Client: The target is a bacterial HicB family protein, with this sequence: MDKRQTAVQTDKYTYRVSYSEDDKEYVGLCAEFPSLSWLDASRDKAFAGIQTLVSEVVEDMRNTGEDIPEPLSLKKYSGKFMVHIPP

The starting minibinder is: HNFNLSEEDKILFIRIARRYLYERASSKHQQKITEAIKNEDFEAVLELFVENARKQNLREIVFEFIEQLRKRGEEKFKEVIEYLEEVKKELQ

Co-folded model of the target and the binder:
């Protein structure tokens, strides 16, 4: 049960996928880890791949005792809309 | 190169390296990285990191990786750190 709380945090990270003309593949990205990417010819695999990579990196950071970034989506917002999402 | 690392220290090296290996990596490079990590192949991981760092002039990433290695064990990683310092000097 306790491990699900950490895995839920990586599930709450902000992931995106877009097509790269330069690479001719889809690129999965994670806002909380801007240096990580996962490329695949399949959009679904690029999206799943970046999530797997982030999970592995978080596990490595846990094993090394490093602070793991808080998901952007869990930050409190103020006023009418979320203030942690700058356009 | 002989970096005088135990098998345990090679595994620790790979755990530290993972977050720096995929910086702007191509799909082909990405697959090689993933395979090398799965096989716990220290020499392949180091070679792939340096290859990408040179190709893309990733001086800041090399610096950050070196600092993390120092933090975890400067003495045990001394020889690989010295090698990476030389690689960093090539990058401007």
């Amino acid at each position: 049960m306790d491990k699900r709380q950490t895995a839920v945090q990586t599930d709450k990270y902000t992931y995106r996928v877009s097509y790269s003309e330069d690479d001719k593949e889809y690129v999965g990205l994670c806002a909380e880890f801007p240096s990580l990417s996962w490329l695949d010819a399949s959009r679904d695999k690029a999206f799943a791949g970046i999530q797997t990579l982030v999970s592995e990196v978080v596990e490595d950071m846990r094993n090394t005792g490093e602070d793991i970034p808080e998901p952007l989506s869990l930050k409190k917002y103020s006023g009418k809309f979320m203030v942690h999402i700058p356009p | 190169h002989n970096f005088n690392l135990s098998e345990e220290d090679k595994i620790l090296f790979i755990r530290i390296a993972r977050r720096y290996l995929y910086e702007r990596a191509s799909s082909k490079h990405q697959q090689k990285i993933t395979e090398a990590i799965k096989n716990e192949d220290f020499e392949a991981v180091l070679e792939l990191f340096v290859e990408n760092a040179r190709k893309q002039n990733l001086r800041e990433i090399v610096f950050e990786f070196i600092e993390q290695l120092r933090k975890r064990g400067e003495e045990k990683f001394k020889e690989v750190i010295e090698y990476l310092e030389e690689v960093k000097k090539e990058l401007q």

Consultant: All the structures and binding effects here come from computation, and none has been measured.

Client: What does R72N do in the binder's fourth helix?

Consultant: Predicted binding is essentially unchanged. R72 lies against the target's T64 and hydrogen-bonds to its backbone. The shorter asparagine keeps the contact but loses the bond, while binder R19 picks up a contact with the target's M61. The starting design remains the current lead.

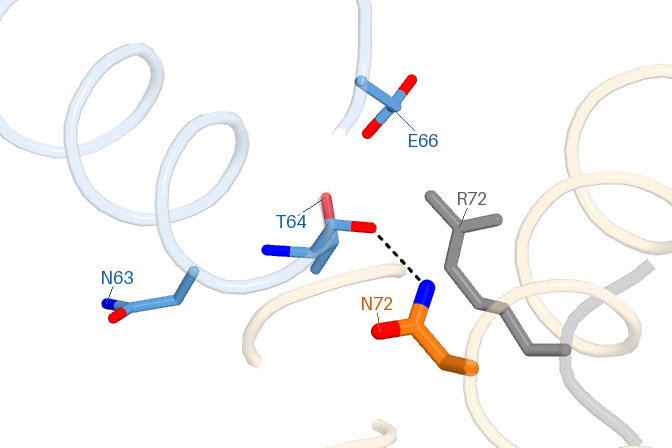
Binder edit R72N beside target N63, T64 and E66, with the old side chain gray, the new one orange and the target's residues blue. Only one of the repeated predictions is pictured each time, with dashes for its possible hydrogen bonds; the text follows the consensus of the predictions, so the two can differ.

Client: What about R15Q+Y22R, in the first helix and the loop after it?

Consultant: This mutant is a poorer predicted binder, and it is dropped. In the current lead, R15 forms a salt bridge with the target's D60, and Y22 rests on the target's W38 and L53. Glutamine removes a charge, while arginine brings one to a greasy patch. Either could matter, but the mutant's placement is too uncertain to read new contacts from.

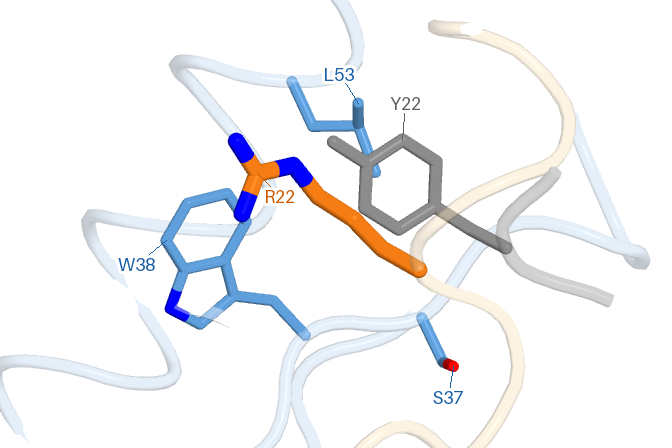
Binder edit Y22R with target S37, W38 and L53.

Client: And R19N+Y22E, in the same stretch?

Consultant: That pair is predicted to impair binding severely, with no reliable docking arrangement. R19 normally lies along the target's V57 and pairs with its E66. Asparagine has neither that reach nor the charge, and glutamate at 22 seems ill suited to the target's W38 and L53. I can't divide the blame, and neither edit is kept.

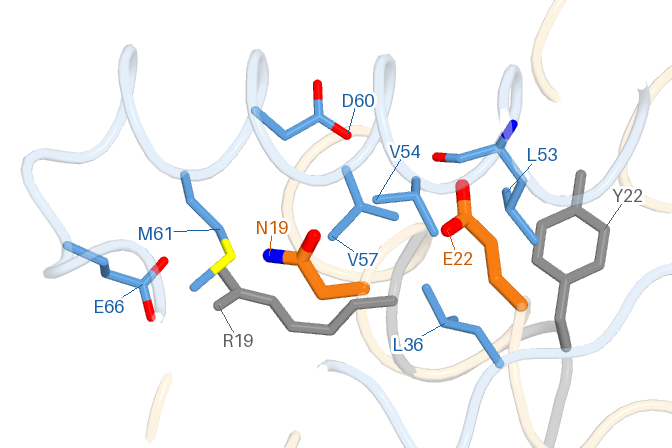
Binder edits R19N+Y22E, overlaid on the earlier design's pose, with target L36, L53, V54, V57, D60, M61 and E66.

Client: How does the loop edit E23S fare?

Consultant: It is predicted to stabilize the complex and becomes the current lead. Glutamate only grazes the target's S35, whereas serine hydrogen-bonds to that residue's backbone, including a link between the two main chains. Next door, binder Y22 gains backbone hydrogen bonds with the target's S37. Binder R19 also reaches target M61, though binder S27 loses its contact with target L39. The smaller side chain probably lets the loop settle closer to the target.

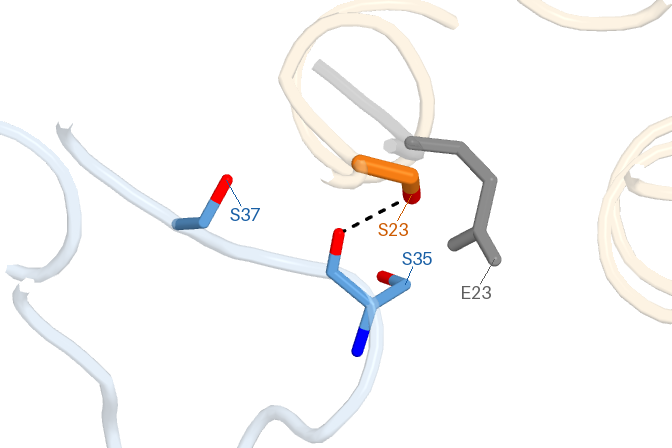
Binder edit E23S with target S35 and S37.

Client: What happens to R72N with that serine in place?

Consultant: Again the prediction hardly moves. Here arginine touches the target's T64 and E66 and bonds to the T64 backbone, while asparagine merely brushes T64. Those contacts appear to contribute little. The current lead keeps R72.

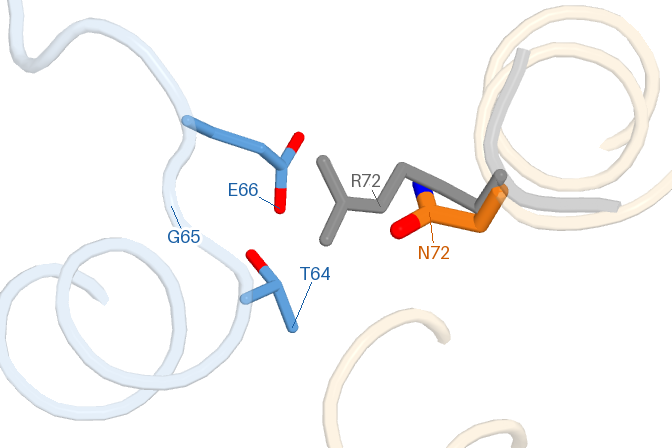
Binder edit R72N with target T64, G65 and E66.

Client: Where does R18E+Y22F land?

Consultant: It comes out behind in the prediction and is set aside. R18, in the first helix, lies against the target's V57 and forms salt bridges with its E56 and D60. Glutamate gives these up and puts a negative charge near E56, and the binder's R15 and R19 lose some contacts too. F22 retains the tyrosine's contacts, so the charge reversal is the likelier cause, although the edits aren't separated.

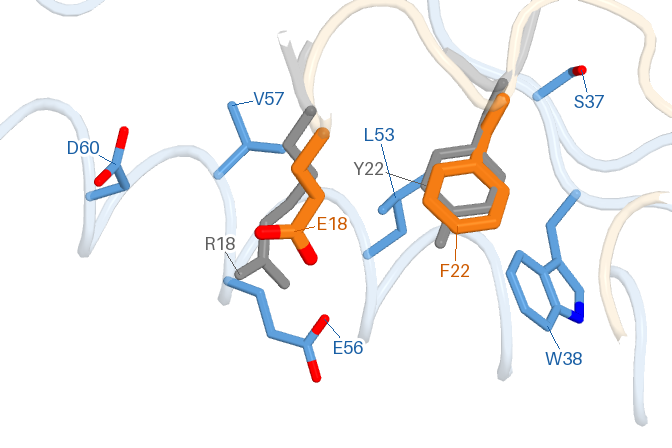
Binder edits R18E+Y22F with target S37, W38, L53, E56, V57 and D60.

Client: What do two loop prolines, A25P+E74P, do?

Consultant: Together they are predicted to improve binding, and both enter the current lead. The contacts don't explain it: position 25 only skims the target's S37 and L39 before and after, and position 74 has no lasting contact either way. Proline restricts the backbone and may hold a loop in a useful shape, but neither edit can be credited alone.

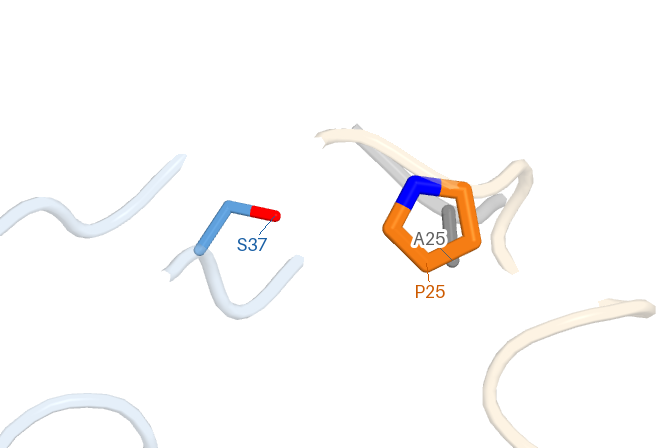
Binder edit A25P with target S37.

Client: How about R24Y+Q30N, in the loop and the second helix?

Consultant: This is a much poorer predicted binder, so the current lead stands. R24 touches the target's V27 and hydrogen-bonds through its backbone to target S37. Q30 lies against the target's W38 and L39 and bonds to the L39 backbone. Tyrosine may fit badly, or the shorter asparagine may fall short of its partner, but the mutant has no dependable pose to check this against.

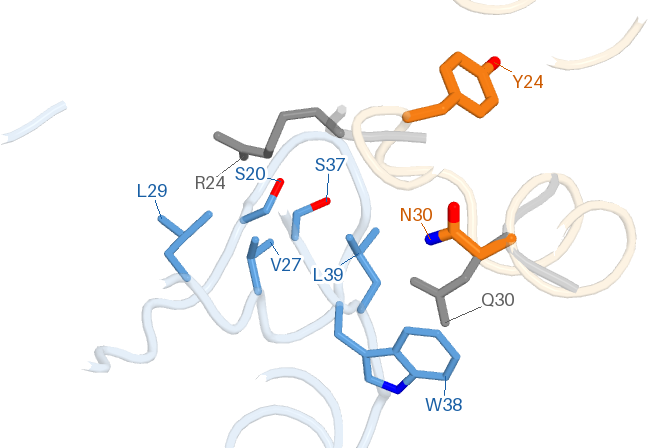
Binder edits R24Y+Q30N, overlaid on the earlier design's pose, with target S20, V27, L29, S37, W38 and L39.

Client: What is the result for R19Y+S26W?

Consultant: They are predicted to destabilize the complex greatly, and both are discarded. Tyrosine cannot reproduce R19's combination of a flexible stem along the target's V57 and M61 and a charged tip at its E66. S26, in the loop, is only just within reach of target L39, and tryptophan adds considerable bulk there. With the mutant's position unresolved, lost charge and crowding are both only possibilities.

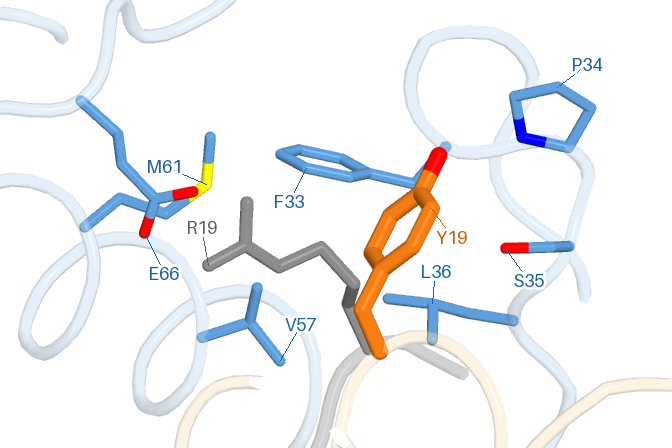
Binder edit R19Y with target F33, P34, S35, L36, V57, M61 and E66.

Client: And F65L, in the fourth helix?

Consultant: It comes out level in the prediction. Neither side chain makes sustained contact with the target, and exchanging one hydrophobic residue for another seems tolerated here. F65 stays.

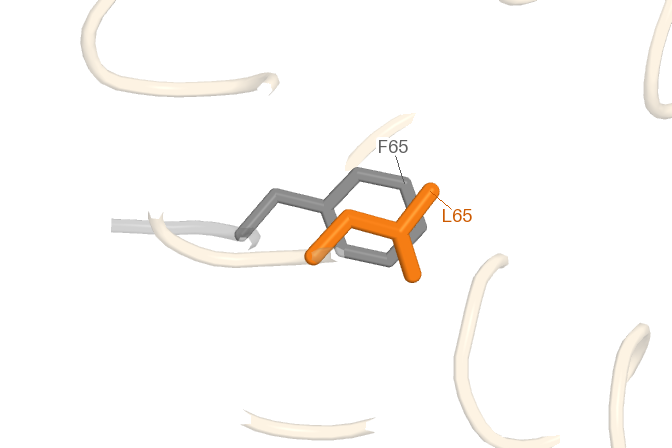
Binder edit F65L, with no target residue near enough to be drawn.

Client: What does Y22L do?

Consultant: It falls far behind in the prediction and isn't kept. Leucine still meets the target's W38 and L53 and preserves the backbone bonds to its S37, and binder S23 even gains contact with target S35. The contact pattern therefore doesn't account for the loss. My inference is that a broad aromatic ring fits this patch better than a branched side chain.

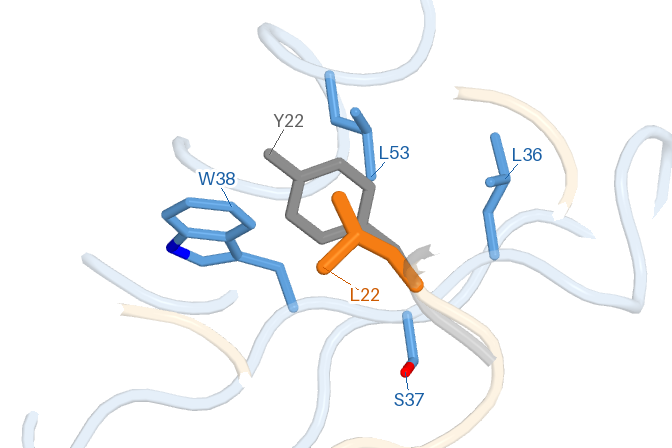
Binder edit Y22L with target L36, S37, W38 and L53.

Client: How does R15L+Y22F compare?

Consultant: It is predicted to impair binding, leaving the current lead in place. Leucine still touches the target's D60 but loses the salt bridge and the contact with target N63. The binder's other arginines rearrange: R18 gives up its bridge to D60, while R19 gains one and leaves target M61. F22 again keeps the tyrosine's contacts. Both mutants containing it trail, so the hydroxyl may matter, but each carries another edit.

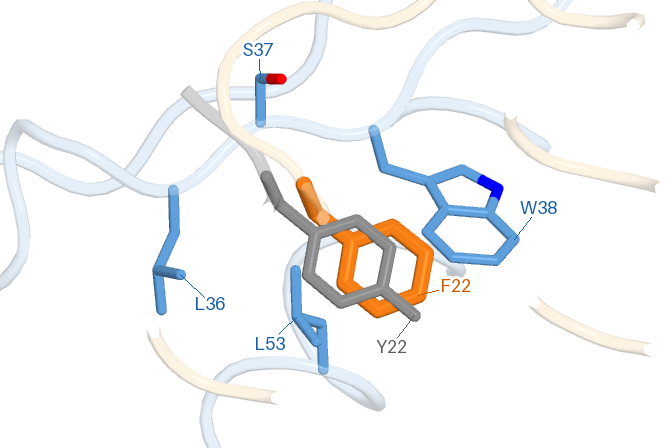
Binder edit Y22F with target L36, S37, W38 and L53.

Client: What about F63E+R72Q, both in the fourth helix?

Consultant: This mutant comes out ahead in the prediction and becomes the current lead. Glutamine preserves arginine's contact with the target's T64 and the bond to its backbone, while binder position 63 makes no steady target contact as either residue. The contacts offer no explanation. An effect on the binder's own fold or charge is possible, and the gain belongs to the pair.

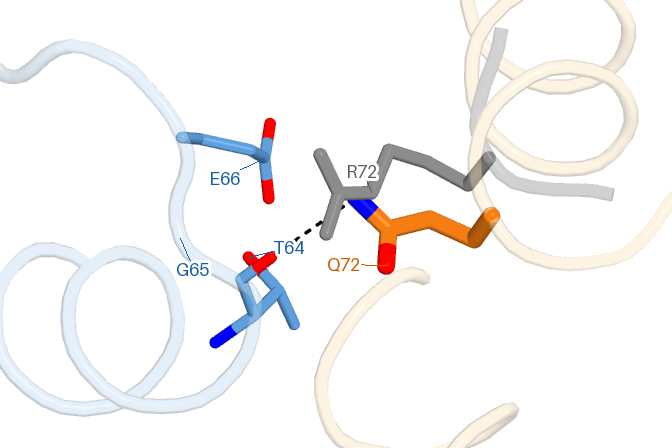
Binder edit R72Q with target T64, G65 and E66.

Client: And R15A+Q72L?

Consultant: Predicted binding stays about the same. Alanine still touches the target's D60, but without the salt bridge or the contact with its N63. Leucine trades the hydrogen bond to the target's T64 backbone for nonpolar contact with T64 and E66. Unless the edits offset each other, neither polar interaction is essential. The current lead retains R15 and Q72.

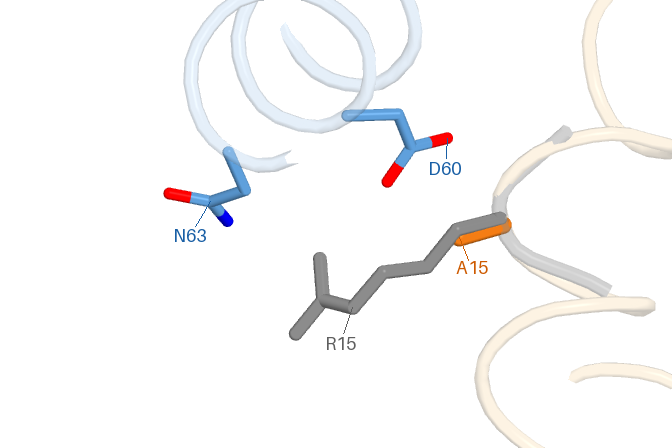
Binder edit R15A with target D60 and N63.

Client: What comes of R15D+R18I?

Consultant: They are predicted to impair binding heavily and are not carried forward. Aspartate puts a negative charge beside the target's D60. Isoleucine loses R18's salt bridges to target E56 and D60, and only grazes L53, V57 and D60 where arginine made firm contact. This acidic helix of the target probably tolerates poorly the combination of lost attraction and added repulsion.

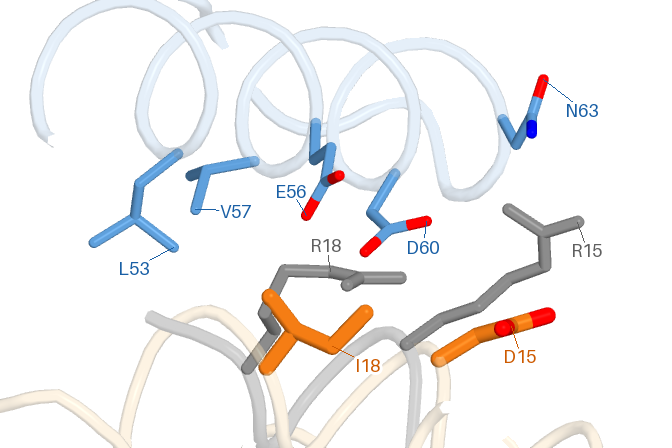
Binder edits R15D+R18I with target L53, E56, V57, D60 and N63.

Client: How does R24L+Q72K do?

Consultant: It is a poorer predicted binder, and the current lead holds. There, R24 hydrogen-bonds to the target's S20, forms a salt bridge with its D23 and lies against its V27. Leucine loses all three, keeping the backbone bond to target S37 and resting against that residue. K72 preserves the interactions with target T64 and adds contact with E66. The loss at 24 is the likelier cause, though it isn't isolated.

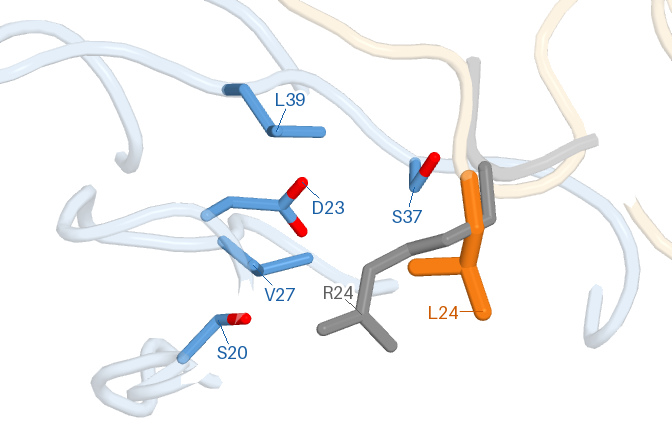
Binder edit R24L with target S20, D23, V27, S37 and L39.

Client: Which design is best overall?

Consultant: The one carrying E23S+A25P+F63E+R72Q+E74P. It is a far better predicted binder than the start, and its interface is modelled with confidence. Its sequence is: HNFNLSEEDKILFIRIARRYLYSRPSSKHQQKITEAIKNEDFEAVLELFVENARKQNLREIVEEFIEQLRKQGPEKFKEVIEYLEEVKKELQ

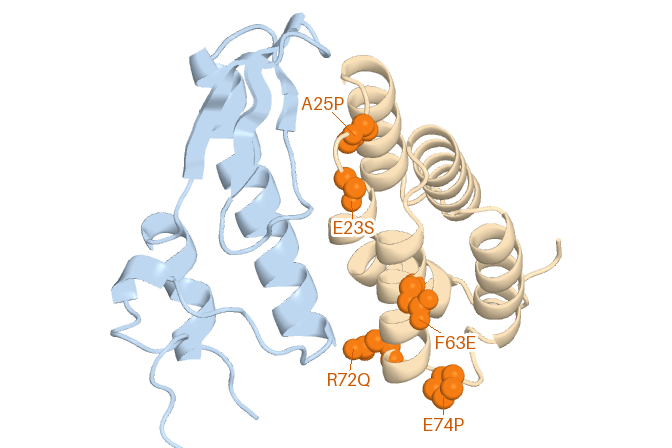
The whole final complex, with the target pale blue, the binder pale orange and the side chains that differ from the start as orange spheres.

Client: So what does this target want from a binder?

Consultant: The predictions favor long, positive side chains on the binder's first helix: R18 facing the target's E56 and D60, and R19 crossing its V57 and M61 toward E66. R15 adds a bridge to D60, but that looks more dispensable.

In the loop, they favor tyrosine at 22 against the target's W38 and L53, a small serine at 23, and a main chain close enough to bond with target S37. Arginine at 24 reaches the target's S20 and D23, while glutamine at 30 meets its W38 and L39. The evidence for the arginines and Q30 comes from paired edits, so it is less direct than for 22 and 23.

Position 72, by the target's T64, appears permissive. The predictions also favor A25P+E74P and F63E+R72Q as pairs, for reasons the contacts leave open. They argue against acidic residues facing the target's E56 and D60, and against replacing the ring at 22 with a charged or branched side chain.